Mutating a nanobody against a glutathione S-transferase N-terminal domain-containing protein

The target is a glutathione S-transferase N-terminal domain-containing protein from Pseudomonadota.

Target sequence: MMKRLQEWLDAMRERAGAPARSPSEQAEAKRRARGLTLYYRLTCPFCIKVFITLRRLNVQVERRNITTEADARRELLAEGGRQMVPCLRIDEAGKTRWLYESDDIIAYLEKRFRPGA

Starting nanobody, numbered sequentially along the chain: QVQLQESGGGLVQAGGSLRLSCAASGNISSNYIMGWYRQAPGKERELVASINGGGIARYADSVKGRFTISRDNAKNTVYLQMNSLKPEDTAVYYCAARRTERVGGVIIVETTYHYWGQGTQVTVSS

The two are predicted to dock like this:
Amino acid sequence: MMKRLQEWLDAMRERAGAPARSPSEQAEAKRRARGLTLYYRLTCPFCIKVFITLRRLNVQVERRNITTEADARRELLAEGGRQMVPCLRIDEAGKTRWLYESDDIIAYLEKRFRPGA
Amino acid sequence: QVQLQESGGGLVQAGGSLRLSCAASGNISSNYIMGWYRQAPGKERELVASINGGGIARYADSVKGRFTISRDNAKNTVYLQMNSLKPEDTAVYYCAARRTERVGGVIIVETTYHYWGQGTQVTVSS
């Protein structure tokens, strides 16, 4: 099942027109994704919007499922202040930003990872 | 601008209890995450517990179930109730604060503690 899911996700990325990247370009995208963490639930429609955006941008970020990971759920509430998803944690020097609105998360991801940005 | 002062440390036998207090001279309202850190001789300072403005606490695994952090925002005071103390809990305990801020729809949280107390010694004898 995990192999088949991975194969399906790869095919979806190609059919969705995700940008093809050289190995060095993909390594750079991974570096730019460092410090980003998406908190989510599988049954959340707004979280799906963010997953679609990540797939379209061909970007992988750290993901924390707050239904199955009690530590992630507590961190979201204790640090971010609200148990709401989707939430993107953005680590910066000396501070962390917690974005709780799917439209704000999508806008941030598009600005950060759009080619030529 | 915020000054923190710990009290309540001392010598206690293993299995005993202590309650630490951290009084603030500045406003540590809901805009601050408060923490207790400890440092044993020869070791790095480590987080023991933290509590946000809404009262949500987090604990180090080594103290979970034995220690309780709480805060009284009206009194500008944070507490650490320490039960079932072990010799391994011997350390200088520090109160610390880091700021949070809401800017529009974004929550900004400092990851560096900017304000620290002077520390209070806790010694647990066997």
């Amino acid at each position: 099942m995990m192999k088949r899911l991975q194969e399906w996700l790869d095919a979806m990325r190609e059919r969705a027109g995700a940008p093809a990247r050289s190995p060095s370009e993909q390594a750079e995208a991974k570096r730019r994704a460092r410090g980003l963490t998406l908190y989510y639930r599988l049954t959340c429609p707004f979280c799906i919007k963010v997953f679609i955006t990540l797939r379209r941008l061909n970007v992988q970020v750290e993901r924390r499922n707050i239904t199955t990971e009690a530590d992630a759920r507590r961190e979201l509430l204790a640090e971010g202040g609200r148990q709401m998803v989707p939430c993107l944690r953005i680590d910066e020097a000396g501070k962390t930003r917690w974005l709780y609105e799917s439209d704000d998360i999508i806008a941030y991801l598009e600005k950060r990872f759009r080619p030529g940005a | 601008q915020v000054q923190l002062q710990e009290s309540g440390g001392g010598l206690v036998q293993a299995g005993g209890s202590l309650r630490l207090s951290c009084a603030a001279s500045g406003n540590i309202s809901s805009n601050y995450i408060m923490g207790w850190y400890r440092q044993a001789p020869g070791k790095e300072r480590e987080l023991v517990a933290s509590i946000n403005g809404g009262g949500i606490a987090r604990y180090a695994d080594s103290v979970k179930g034995r220690f309780t952090i709480s805060r009284d925002n009206a009194k500008n005071t944070v507490y650490l109730q320490m039960n079932s103390l072990k010799p391994e809990d011997t350390a200088v305990y520090y109160c610390a604060a880091r700021r949070t801020e809401r800017v529009g729809g974004v929550i900004i949280v400092e990851t560096t503690y900017h304000y620290w107390g002077q520390g209070t010694q806790v010694t647990v004898s066997s």

Every structure and binding outcome here is a computed prediction, and none comes from a laboratory measurement.

Problem: Is the R58A/I107K variant predicted to enhance the nanobody's binding to the target?

Solution: No, it greatly reduces predicted binding. In the starting binder, R58 in CDR2 lies against target R74 and A78 and forms a salt bridge with E79. Binder I107 in CDR3 pairs its backbone with target W98 and touches Y100. The variant cannot be placed reliably on the target. Losing the salt bridge or putting a charge at a hydrophobic contact could each be responsible. The starting design remains the current lead.

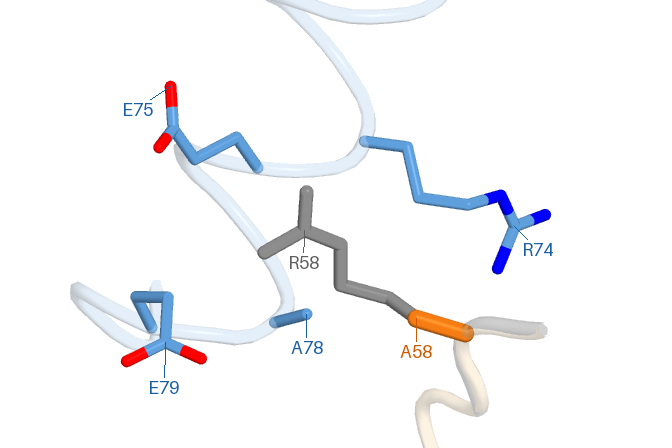
R58A is overlaid on the earlier design's pose, with the old side chain gray, the new one orange, and target R74, E75, A78 and E79 blue. Here and below, any dashes link polar atoms that lie close in one sampled model; the discussion ignores those that don't recur across predictions.

Problem: Does N52F/R58P give better predicted affinity than the current lead has?

Solution: No, predicted affinity is far poorer. Binder N52 in CDR2 normally hydrogen bonds to the backbone of target L77 and A78, which a phenylalanine side chain cannot do. Proline at 58 cannot form the salt bridge with target E79 and also constrains the backbone. No dependable complex emerges, so either explanation is an inference.

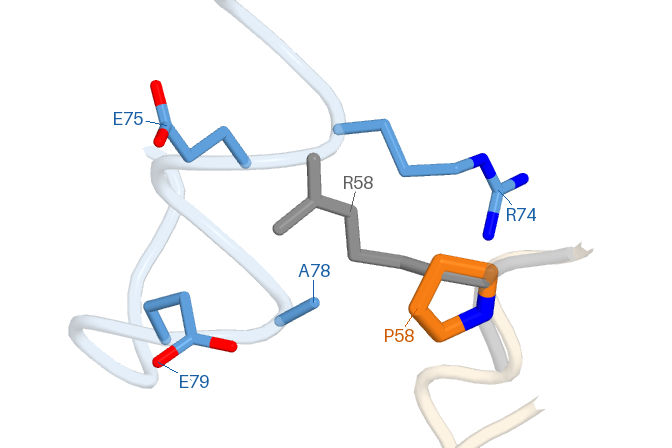
R58P is overlaid on the earlier design's pose beside target R74, E75, A78 and E79.

Problem: Is the A57L variant expected to be a stronger or weaker binder than the current lead?

Solution: Much weaker, by prediction. Binder A57 in CDR2 hydrogen bonds to target R74 through its backbone. Leucine could in principle keep that bond, yet the variant has no clear binding position. The extra bulk may disturb CDR2, but the contacts do not explain the loss.

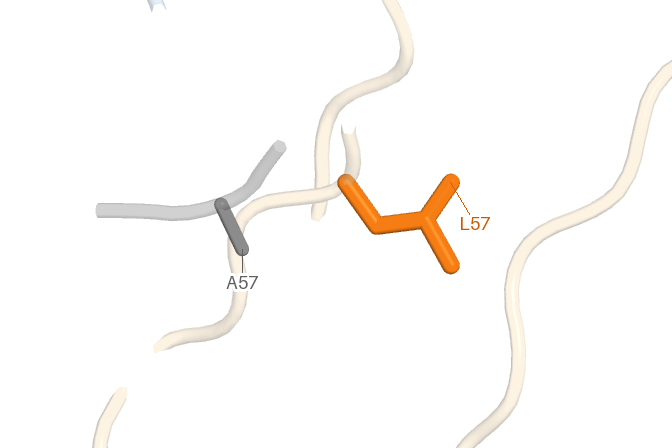
A57L is shown with no target residue near enough to draw.

Problem: What happens to predicted binding when I33R/N52S is introduced?

Solution: Predicted binding decreases sharply. Binder I33 in CDR1 only grazes target A78 and E79, while binder N52 bonds to the neighbouring target backbone. The variant's placement is too uncertain to give new contacts. Arginine may crowd the site despite the nearby negative charge, or serine may be too short to replace asparagine.

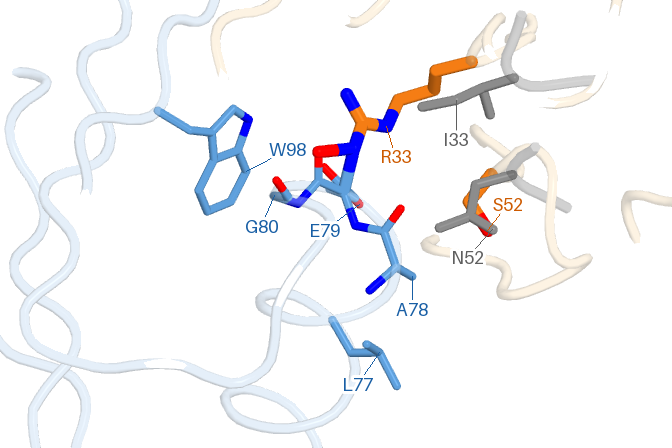
I33R/N52S is shown with target L77, A78, E79, G80 and W98.

Problem: Which tag fits the prediction for V106E/I107V: better, worse or tie?

Solution: Better, and this variant becomes the current lead. In CDR3, V106 rests against target R97 and L99. Glutamate keeps the L99 contact and adds a salt bridge with R97. Binder V107 retains the backbone bond to target W98 but gives up isoleucine's contact with Y100, while binder G105 gains a backbone bond to that tyrosine. The new charge pair is a plausible source of the gain, though neither mutation is tested alone.

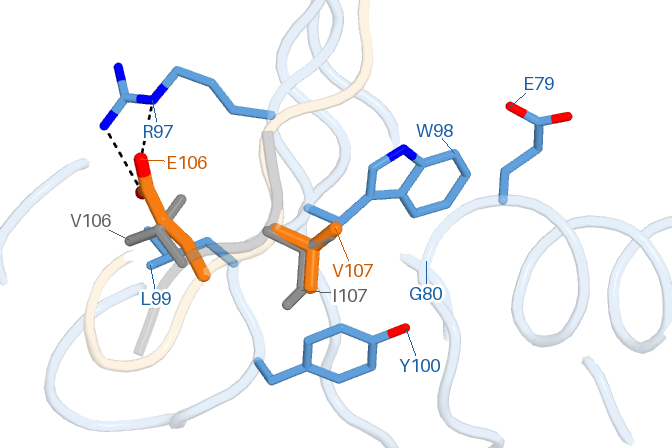
V106E/I107V is shown with target E79, G80, R97, W98, L99 and Y100.

Problem: How does the T100V variant compare with the current lead?

Solution: It is predicted to outperform the lead, and it is carried forward. Neither threonine nor valine at this CDR3 position makes a lasting contact with the target. Elsewhere, binder R102 no longer sits near the like charge of target R82, and binder G105 loses its bond to target Y100. A loop adjustment that eases repulsion might help, but no direct contact accounts for the gain.

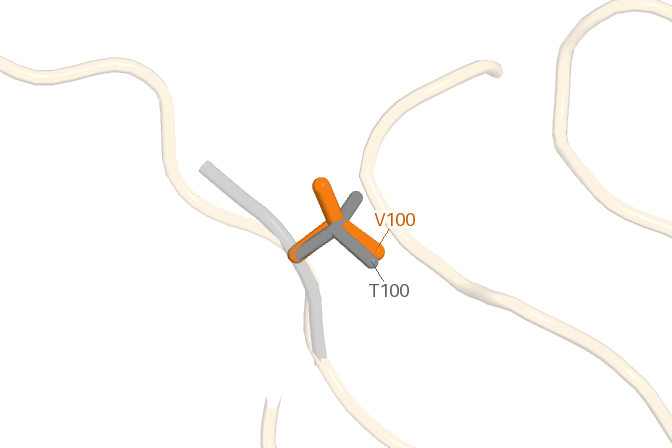
T100V is shown with no target residue close enough to include.

Problem: Is E106N/E110A expected to enhance binding?

Solution: No, it strongly reduces predicted binding. Binder N106 still touches target R97 but lacks glutamate's salt bridge and L99 contact. Binder position 110, also in CDR3, only brushes target G94 and K95 with either side chain, and binder I108 gains a contact with target R97. The lost charge pair seems the likeliest cause, although E110A may contribute.

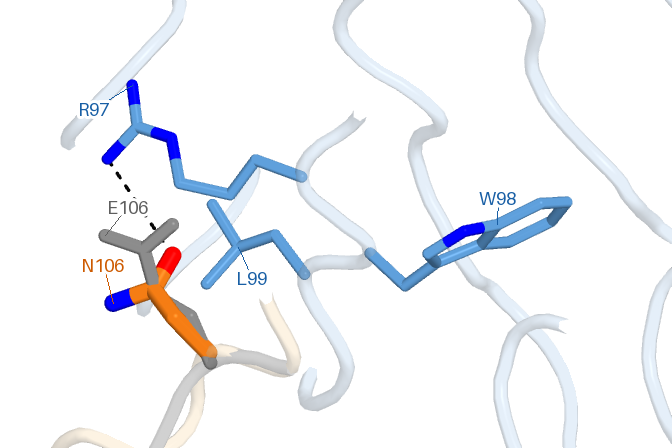
E106N is shown with target R97, W98 and L99.

Problem: Does E106S/V109K give better modelled affinity than the current lead has?

Solution: No, modelled affinity is far poorer. In the lead, binder E106 pairs with target R97, and V109 in CDR3 makes a backbone bond with target T96. The variant yields no trustworthy complex. Serine cannot supply the salt bridge, and lysine may suit the paired strand less well than valine, so either mutation could do harm.

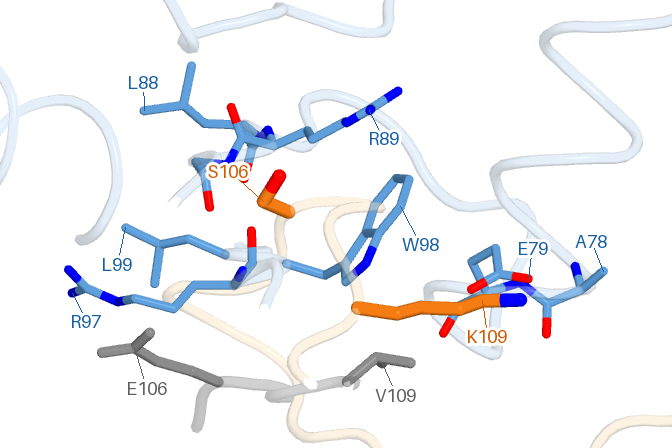
E106S/V109K is overlaid on the earlier design's pose beside target A78, E79, L88, R89, I90, R97, W98 and L99.

Problem: Is I108T/T111Y predicted to bind more strongly or more weakly than the current lead?

Solution: It is predicted to bind far more weakly. In the lead's CDR3, I108 leans on target K95, while T111 hydrogen bonds to the backbone of target G94 and nestles against G94, K95 and T96. The variant finds no reliable fit. Threonine at 108 offers less hydrophobic surface, and tyrosine at 111 may be too large to sit so close to the target backbone.

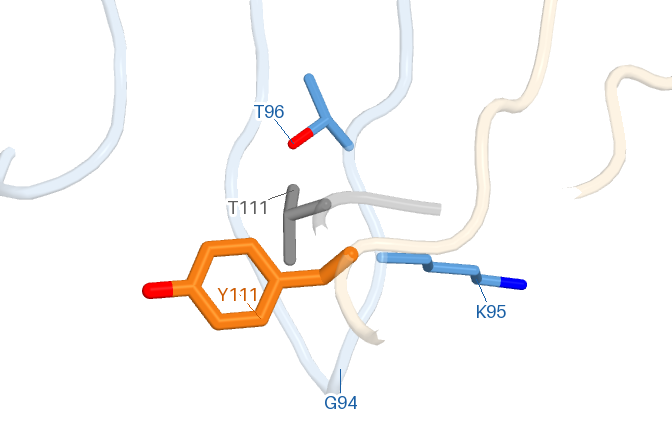
T111Y is shown with target G94, K95 and T96.

Problem: What does introducing V109D do to predicted binding?

Solution: Predicted binding falls steeply. Binder V109 pairs its backbone with target T96, whereas the aspartate variant cannot be positioned with confidence. Valine favors an extended strand and aspartate much less so, which suggests that the side chain matters even where the hydrogen bond belongs to the backbone. Repulsion from target E79 might add to the cost.

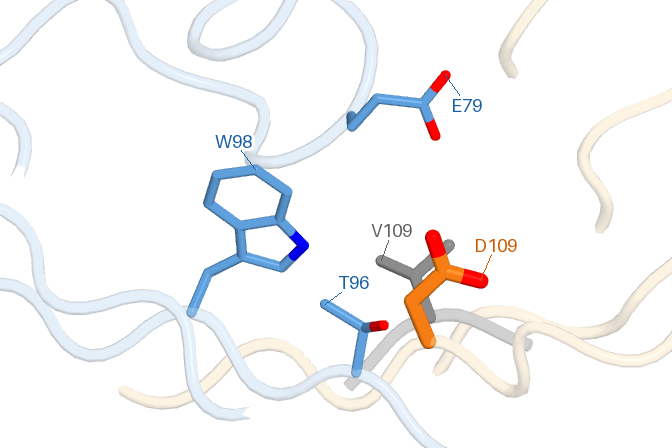
V109D is shown with target E79, T96 and W98.

Problem: Should the prediction for V109Y be tagged better, worse or tie?

Solution: Worse, by a wide margin. The lead's pairing with target T96 again gives way to an uncertain placement. Tyrosine is uncharged and suits strands, so charge and strand preference cannot explain every result at 109. A need for a compact, nonpolar side chain would fit lysine, aspartate and tyrosine alike.

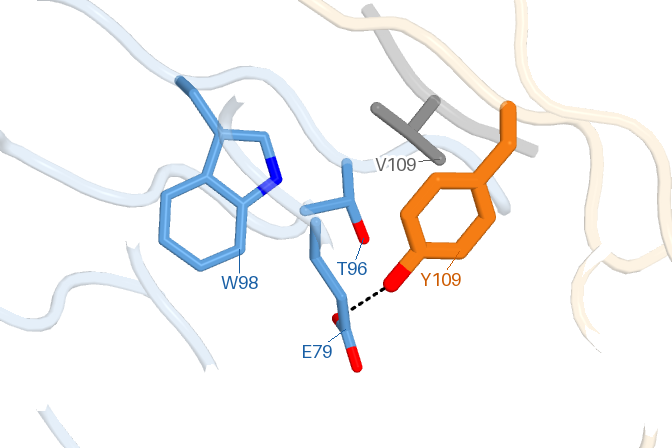
V109Y is shown with target E79, T96 and W98.

Problem: How does M34I/G105S fare against the current lead?

Solution: It is predicted to outperform the lead and takes its place. Binder G105 in CDR3 only skims target Y100. Serine hydrogen bonds to that residue's backbone, touches target E101 and bonds to target D104. Binder V107 and I108 also gain contacts with target G80 and R97, respectively. Position 34 in CDR1 has no persistent target contact before or after. Serine's small hydroxyl seems well suited to this polar patch, though an indirect effect of M34I remains possible.

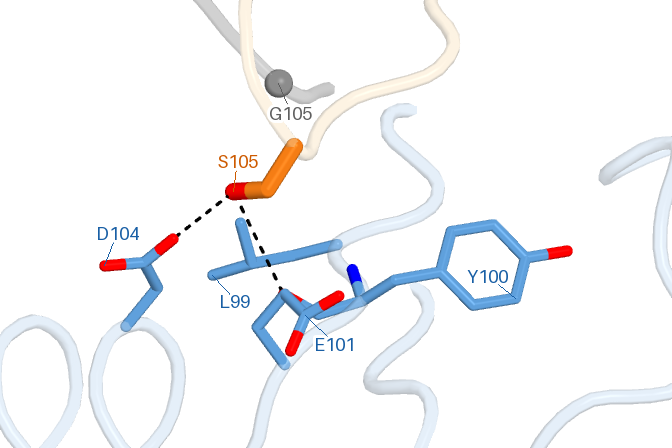
G105S is shown with target L99, Y100, E101 and D104.

Problem: Does R58Y/V107L enhance computed binding?

Solution: No, it greatly reduces computed binding. Binder Y58 still lies against target R74 but loses arginine's A78 contact and E79 salt bridge. Binder L107 keeps valine's contacts with target G80 and W98. Among other shifts, binder I33 and N52 lose their packing against target E79 and A78, and binder R102 again approaches target R82. This points toward R58Y, without isolating it.

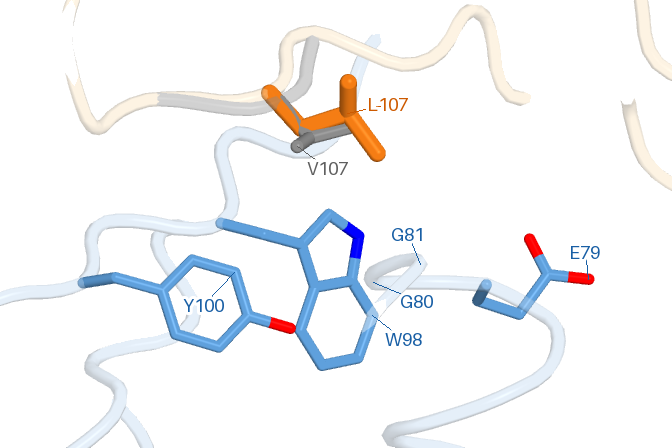
V107L is shown with target E79, G80, G81, W98 and Y100.

Problem: Does A57D/R98K give better predicted affinity than the current lead has?

Solution: No, predicted affinity is poorer. Binder D57 keeps the backbone bond to target R74 and adds a salt bridge with it, while K98 in CDR3 preserves arginine's salt bridge with target E79. Binder T111 loses its bond to the backbone of target K95. These contacts do not readily explain the decline, and they show that an added salt bridge need not improve a design.

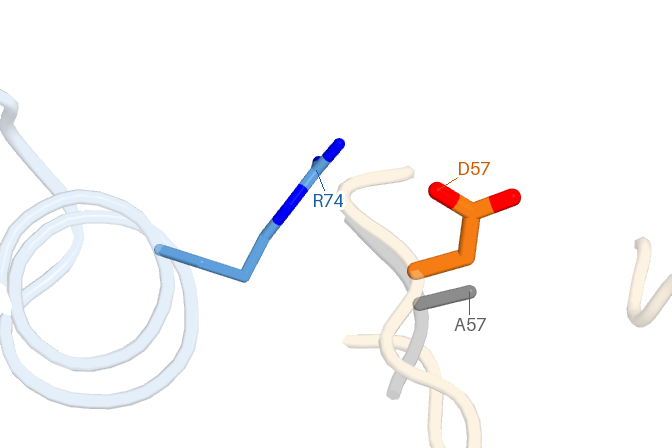
A57D is shown with target R74.

Problem: Is I33V/E106N modelled as a stronger or weaker binder than the current lead?

Solution: Weaker, by prediction. The shorter binder V33 loses isoleucine's contact with target E79. Binder N106 trades the salt bridge with target R97 for a hydrogen bond and no longer touches L99. Nearby contacts rearrange, with binder S105 and T111 losing hydrogen bonding to the target backbone. Either mutation may matter, but the result agrees with the other variants that remove the charge at 106.

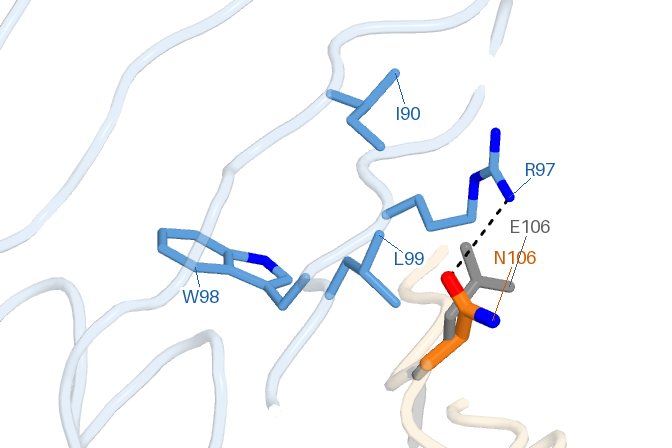
E106N is shown with target I90, R97, W98 and L99.

The best design overall carries M34I/T100V/G105S/V106E/I107V. It is predicted to be far better than the start, and its interface is modelled with confidence.

Final sequence: QVQLQESGGGLVQAGGSLRLSCAASGNISSNYIIGWYRQAPGKERELVASINGGGIARYADSVKGRFTISRDNAKNTVYLQMNSLKPEDTAVYYCAARRVERVGSEVIVETTYHYWGQGTQVTVSS

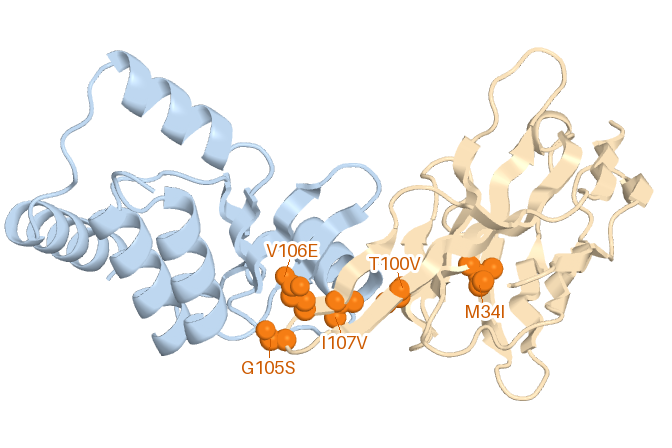
The whole final complex is shown with the target pale blue, the binder pale orange, and side chains that differ from the start as orange spheres.

The predictions favor a binder that holds both a helix and a strand of this target. At the target helix, from R74 to E79, they favor binder N52 for hydrogen bonding to the backbone, hydrophobic I33 and I56 for packing, a small alanine at 57, and arginines at 58 and 98 to pair with target E79.

Along the target stretch from G94 to Y100, they favor a CDR3 that pairs backbone to backbone. That means a small polar serine at binder 105, a negative glutamate at 106 facing target R97, branched nonpolar residues at 107 to 109, and a compact threonine at 111. Valine at binder 100 appears to help indirectly.

The clearest things to avoid are leucine at binder 57 and aspartate or tyrosine at 109, each tested alone. Paired mutations also argue, less directly, against replacing binder N52 or R58, neutralizing E106, or enlarging T111.